User: The target is a cytochrome c domain-containing protein from Gammaproteobacteria, and the binder is an 82-residue minibinder.
Target: MQLVADLTEPQRQLFEQGKLSAHTCKACHGRAGISNSPMYPSIAGQAETELANALLAYRSGERKHALMTPQARGLNDAEISALAFYFSLHTAAPE
Starting binder: SVKRAARRFIRLARMIAAKALASPDPKDPFVIELVENSRHVAQDMIEALQAHIARNGPSPETRRLIRALRRYRRKFKRILNR
Where do they meet?

Reply: The binder's first two helices cover the target's helical stretch from Leu20 to Cys28, loop residues Arg31 and Asn36 to Pro38, and a patch around Gly74, Leu75 and Glu79. All structures and binding effects here are computed, not measured, and reflect a prediction model's judgment of the interface.

User: What do E33T and L34M do?

Reply: This mutant ranks lower than the start. In helix 2, Thr33 loses glutamate's hydrogen bond to target Asn36, perhaps for lack of reach, and Met34 gives up leucine's packing on target Cys28.

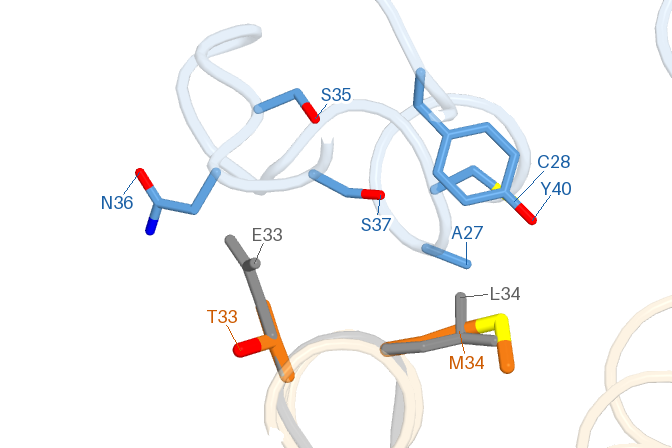
E33T and L34M near target Cys28 and Asn36, with old side chains gray, new ones orange and target residues blue. Only one of the repeated predictions is pictured each time, with dashes for its possible hydrogen bonds; the text goes by what most predictions agree on, which may be fewer bonds.

User: And F30M with E33I?

Reply: The pair is predicted to be tolerated, with no gain, so the start stays. Met30 shifts from the target's Asn36–Pro38 stretch to Pro38 and Met39. Ile33 cannot hydrogen-bond to target Asn36, but binder Asn37 now does, possibly compensating.

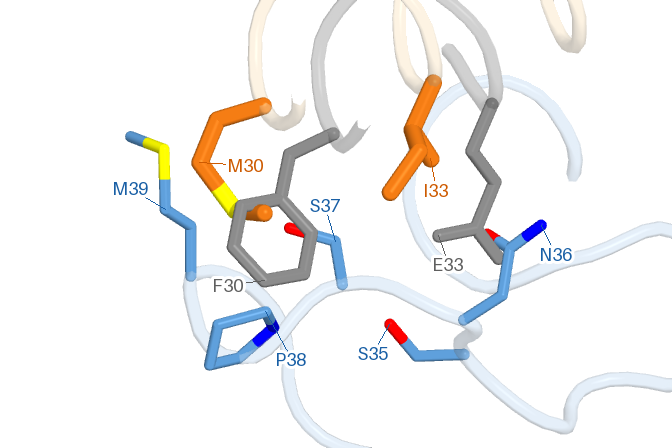
F30M and E33I near target Asn36, Pro38 and Met39.

User: What about R8M, K19Y and F30M?

Reply: They are strongly disfavored by the calculation. In helix 1, neutral Met8 keeps target Leu75 but loses arginine's salt bridge to Glu79, a plausible cause. Tyr19 only grazes the target, and Met30 retains just Pro38.

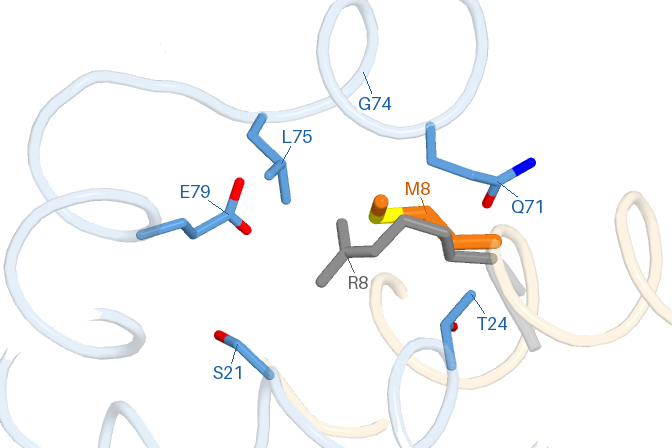
R8M near target Gly74, Leu75 and Glu79.

User: L34Y and D44Y?

Reply: The mutant ranks far lower, with no reliable binding arrangement predicted. Leu34 rests on target Cys28, where tyrosine may be too bulky, though the Asp44 swap could also be responsible.

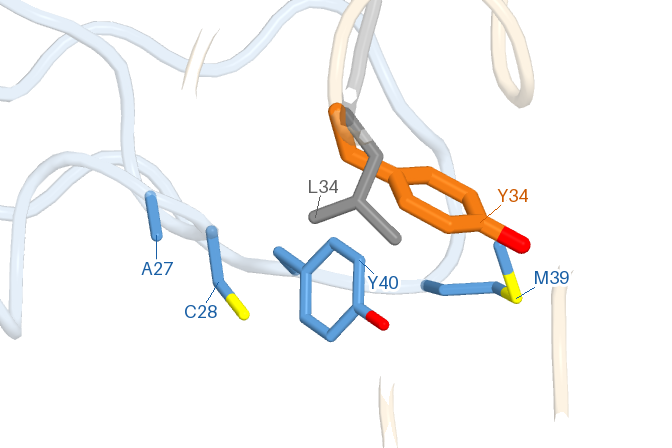
L34Y near target Cys28 and Tyr40.

User: F9R with F30T?

Reply: These are predicted to be very damaging, and the binder's placement becomes uncertain. The swaps remove one ring bordering target Thr24 and another covering the Asn36–Pro38 loop.

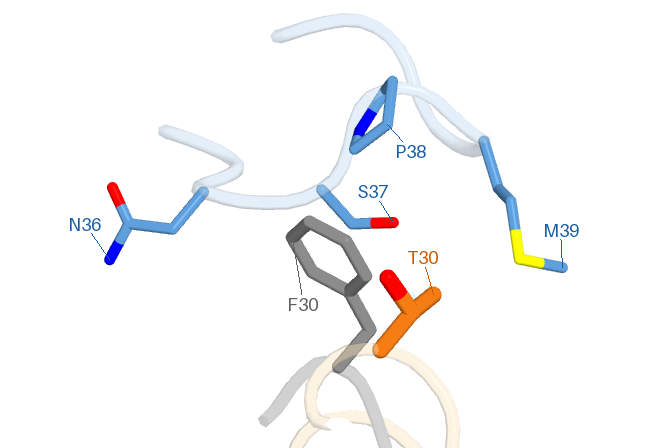
F30T near target Asn36, Ser37 and Pro38.

User: V41H and M45Q?

Reply: Affinity is expected to drop sharply. Both original residues lie against target His23, but without a trustworthy modelled complex, what their replacements do is unclear.

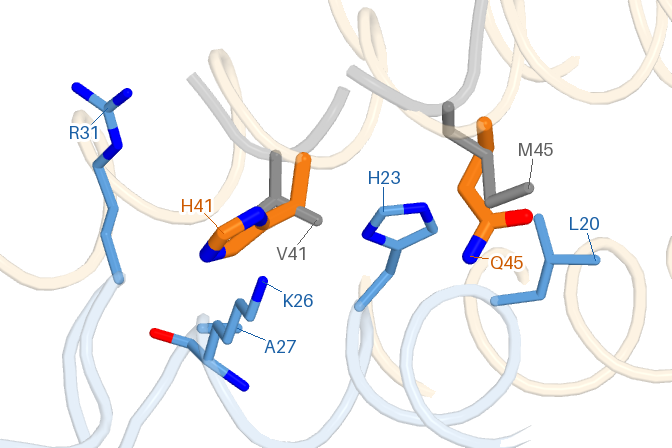
V41H and M45Q near target His23 and Lys26.

User: H40F and A48Y?

Reply: This mutant ranks higher and becomes the best design so far. Phe40 stays against target Arg31 without histidine's hydrogen bond. Tyr48 covers target Leu20 and His23, which alanine is too small to do, and binder Asp44 gains a hydrogen bond to His23. The added coverage may help, though neither swap is tested alone.

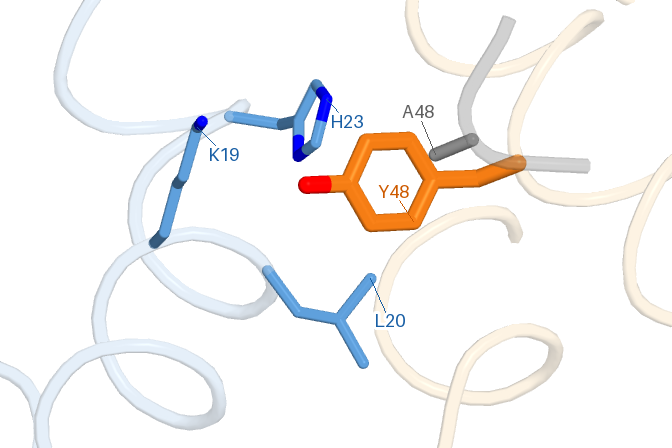
A48Y near target Leu20 and His23.

User: On that background, K19E and F30E?

Reply: The calculation disfavors them. Glu19 loses lysine's contact with target Met39. Glu30 hydrogen-bonds to target Ser37, but a charged group may cover this loop less well than a ring.

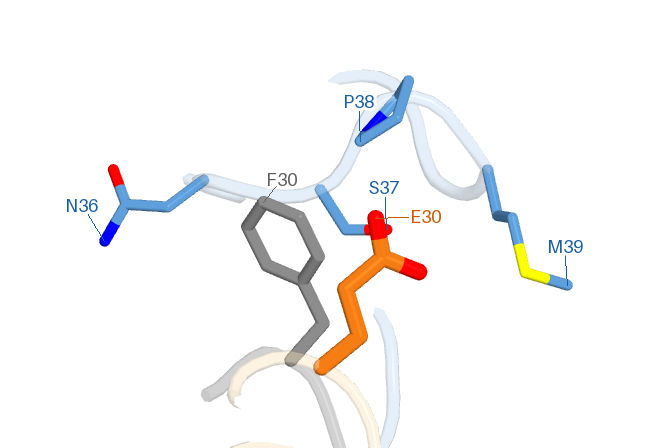
F30E near target Ser37 and Pro38.

User: S1D, R4M and F9Y?

Reply: Together they rank much lower. Tyr9 reaches target Thr24 and Asp1 remains marginal, while Met4 loses arginine's bonds to the target's Gly74 backbone and Glu79. Less positive charge near that glutamate may be the cost.

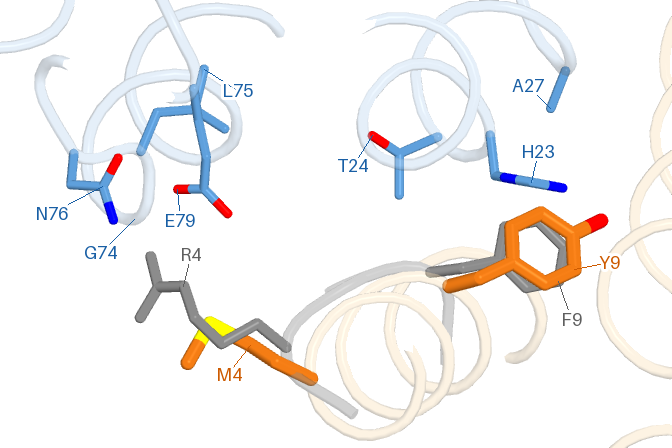
R4M and F9Y near target Thr24, Gly74 and Glu79.

User: E33D with V41T?

Reply: Though conservative, the pair is predicted to be severely damaging, leaving no dependable arrangement. Aspartate may fall short of target Asn36, and threonine changes the surface facing target His23 and Lys26, but the cause is unresolved.

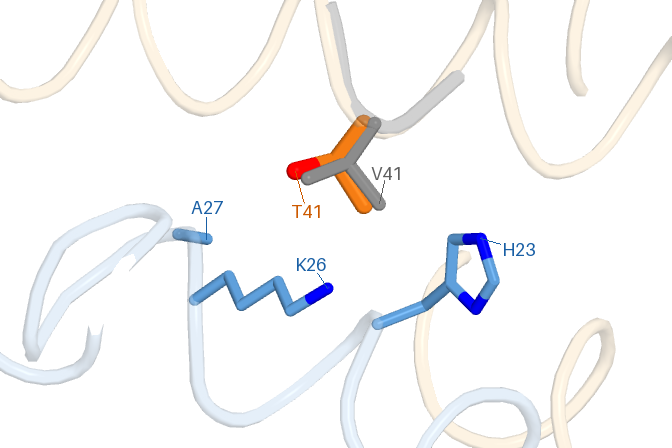
V41T near target His23 and Lys26.

User: R8G and V41A?

Reply: A large loss of affinity is expected, and the model cannot place the binder with confidence. Glycine removes the salt bridge to target Glu79 and may loosen helix 1, while alanine offers target His23 less surface.

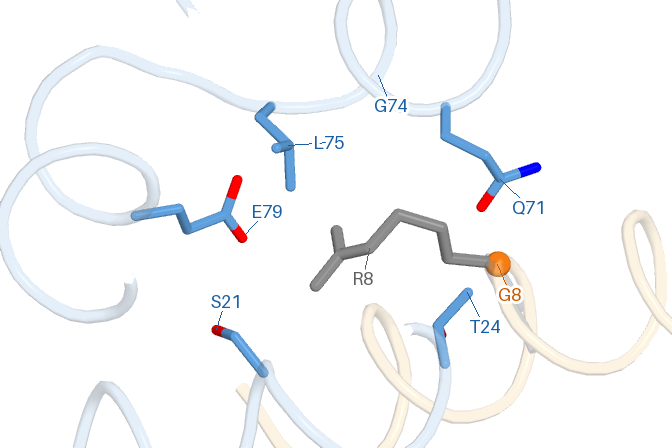
R8G near target Leu75 and Glu79.

User: E33Y and F40K?

Reply: The calculation heavily disfavors this mutant. Tyr33 hydrogen-bonds to target Ser35 and the Cys28 backbone, but binder Phe30 loses target Asn36 and Ser37. Lys40 also puts positive charge beside target Arg31, which may repel it.

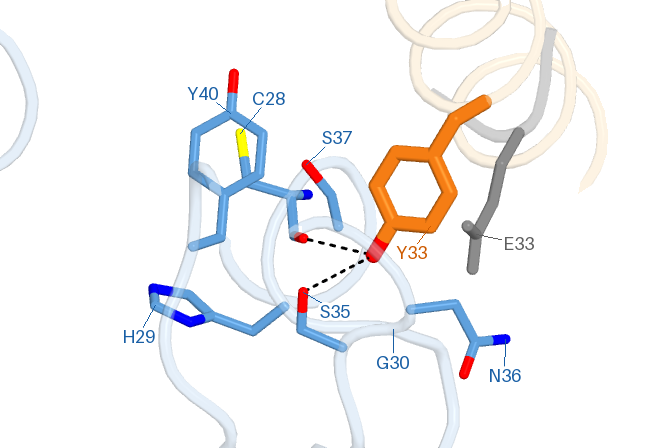
E33Y near target Cys28, Ser35 and Asn36.

User: R4Y with L34V?

Reply: It ranks far lower. Tyr4 keeps the hydrogen bond to target Gly74, yet binder positions 4 and 8 both lose their Glu79 salt bridges, which probably matters. The smaller Val34 trades target Cys28 for Tyr40.

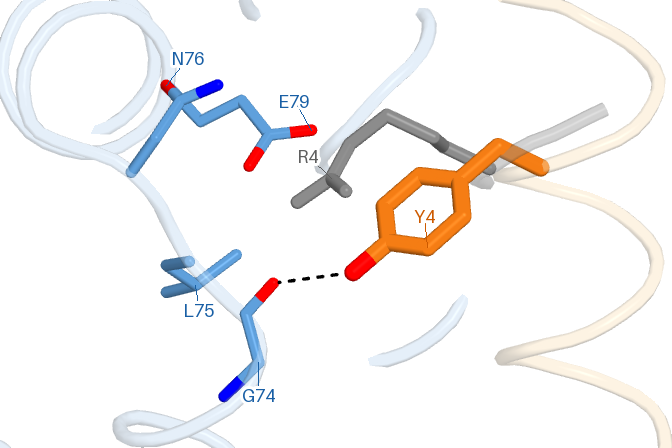
R4Y near target Gly74 and Glu79.

User: V41S and M45Y?

Reply: The pair is predicted to be advantageous and joins the best design so far. Ser41 loses valine's contact with target Lys26 but hydrogen-bonds to the His23 backbone. Tyr45 keeps methionine's contact with target His23, adds Leu20, and hydrogen-bonds to Thr24 and nearby backbone. A small hydroxyl-bearing residue and a large one may fit well together here.

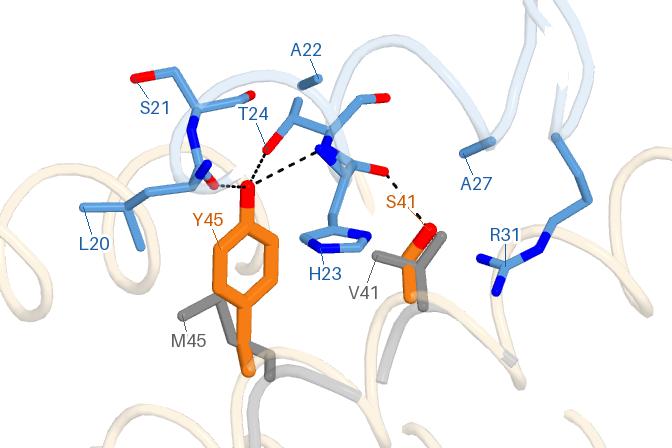
V41S and M45Y near target Leu20, His23 and Thr24.

User: R8N, F30N and S38W?

Reply: They are expected to reduce affinity greatly. Asn8 still bonds to target Gly74 but loses Leu75 and Glu79. Asn30 bonds to target Ser37 but leaves Pro38, and Trp38 finds no lasting partner.

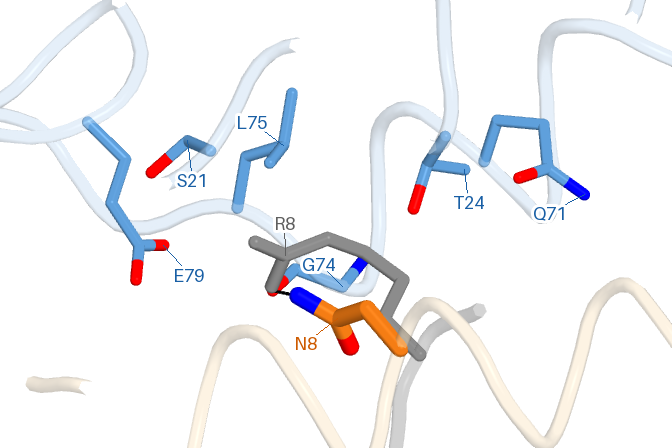
R8N near target Gly74, Leu75 and Glu79.

User: S1V, R8Y and K19W?

Reply: This mutant is strongly disfavored by the calculation. Val1 gains target Leu20, and Trp19 loses target Met39. Tyr8 packs broadly and hydrogen-bonds to target Gln71, but that apparently cannot replace the salt bridge to Glu79.

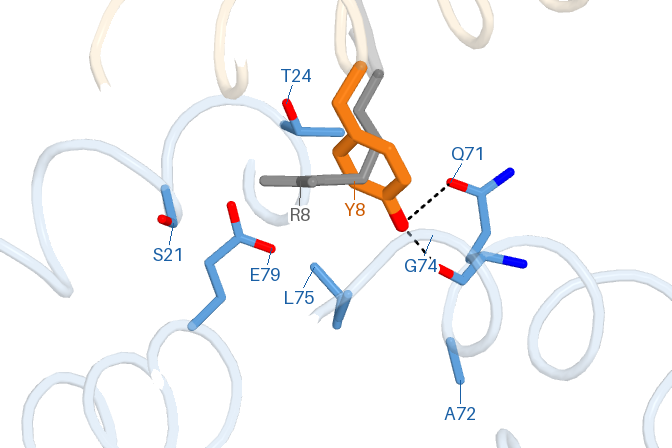
R8Y near target Gln71, Leu75 and Glu79.

User: S1H and K19H?

Reply: The ranking is essentially unchanged, and neither swap is kept. His1, like serine, only brushes target Leu20. His19 lets go of target Met39, suggesting that contact is dispensable.

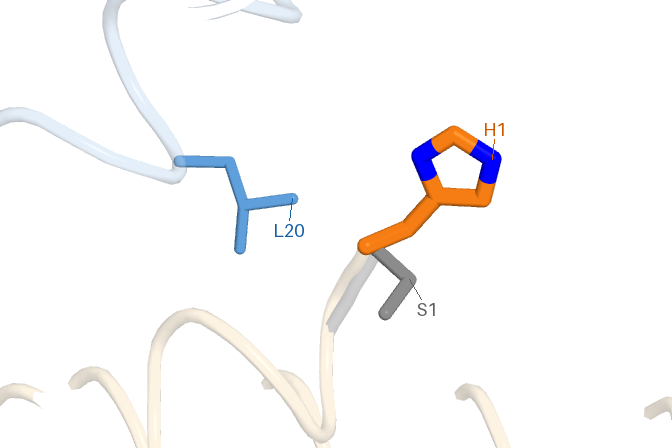
S1H near target Leu20.

User: K19I, F30H and D44E?

Reply: These are expected to enhance affinity and are kept. Ile19 moves from target Met39 to Leu67, joined by binder Met15. His30 keeps a ring on target Ser37 and Pro38. Glu44 still touches target His23 but loses aspartate's hydrogen bond to it and the salt bridge to Arg31. The new hydrophobic patch may outweigh those losses, though no swap is isolated.

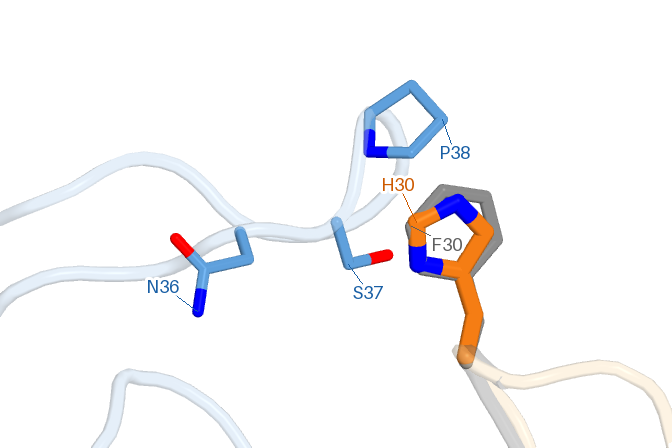
F30H near target Ser37 and Pro38.

User: Which design is best overall?

Reply: That one, combining K19I, F30H, H40F, V41S, D44E, M45Y and A48Y. It ranks far higher than the start, with a confidently predicted interface.
Final binder: SVKRAARRFIRLARMIAAIALASPDPKDPHVIELVENSRFSAQEYIEYLQAHIARNGPSPETRRLIRALRRYRRKFKRILNR

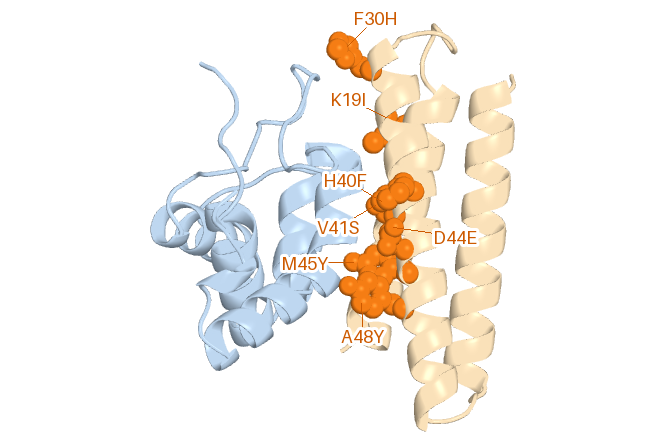
The final complex, with the target pale blue, the binder pale orange and changed side chains as orange spheres.

User: So what does this target want from a binder?

Reply: With the caveat that swaps always come in groups, the predictions favor arginines at binder positions 4 and 8, facing target Gly74 and Glu79. Every mutant replacing either ranks far lower. They also favor tyrosines at 45 and 48 over target Leu20 and His23, with serine at 41 bonding to the backbone.

Elsewhere, they favor hydrophobic residues at 15 and 19 against target Leu67, leucine at 34 against Cys28, and phenylalanine at 40 against Arg31. Along the target's Asn36–Pro38 loop, a ring at 30 and glutamate at 33 fit, though methionine and isoleucine are tolerated together.

The predictions argue against small polar or acidic residues at 30, shorter polar ones at 33, lysine at 40, and trading the Glu79 salt bridges for extra packing.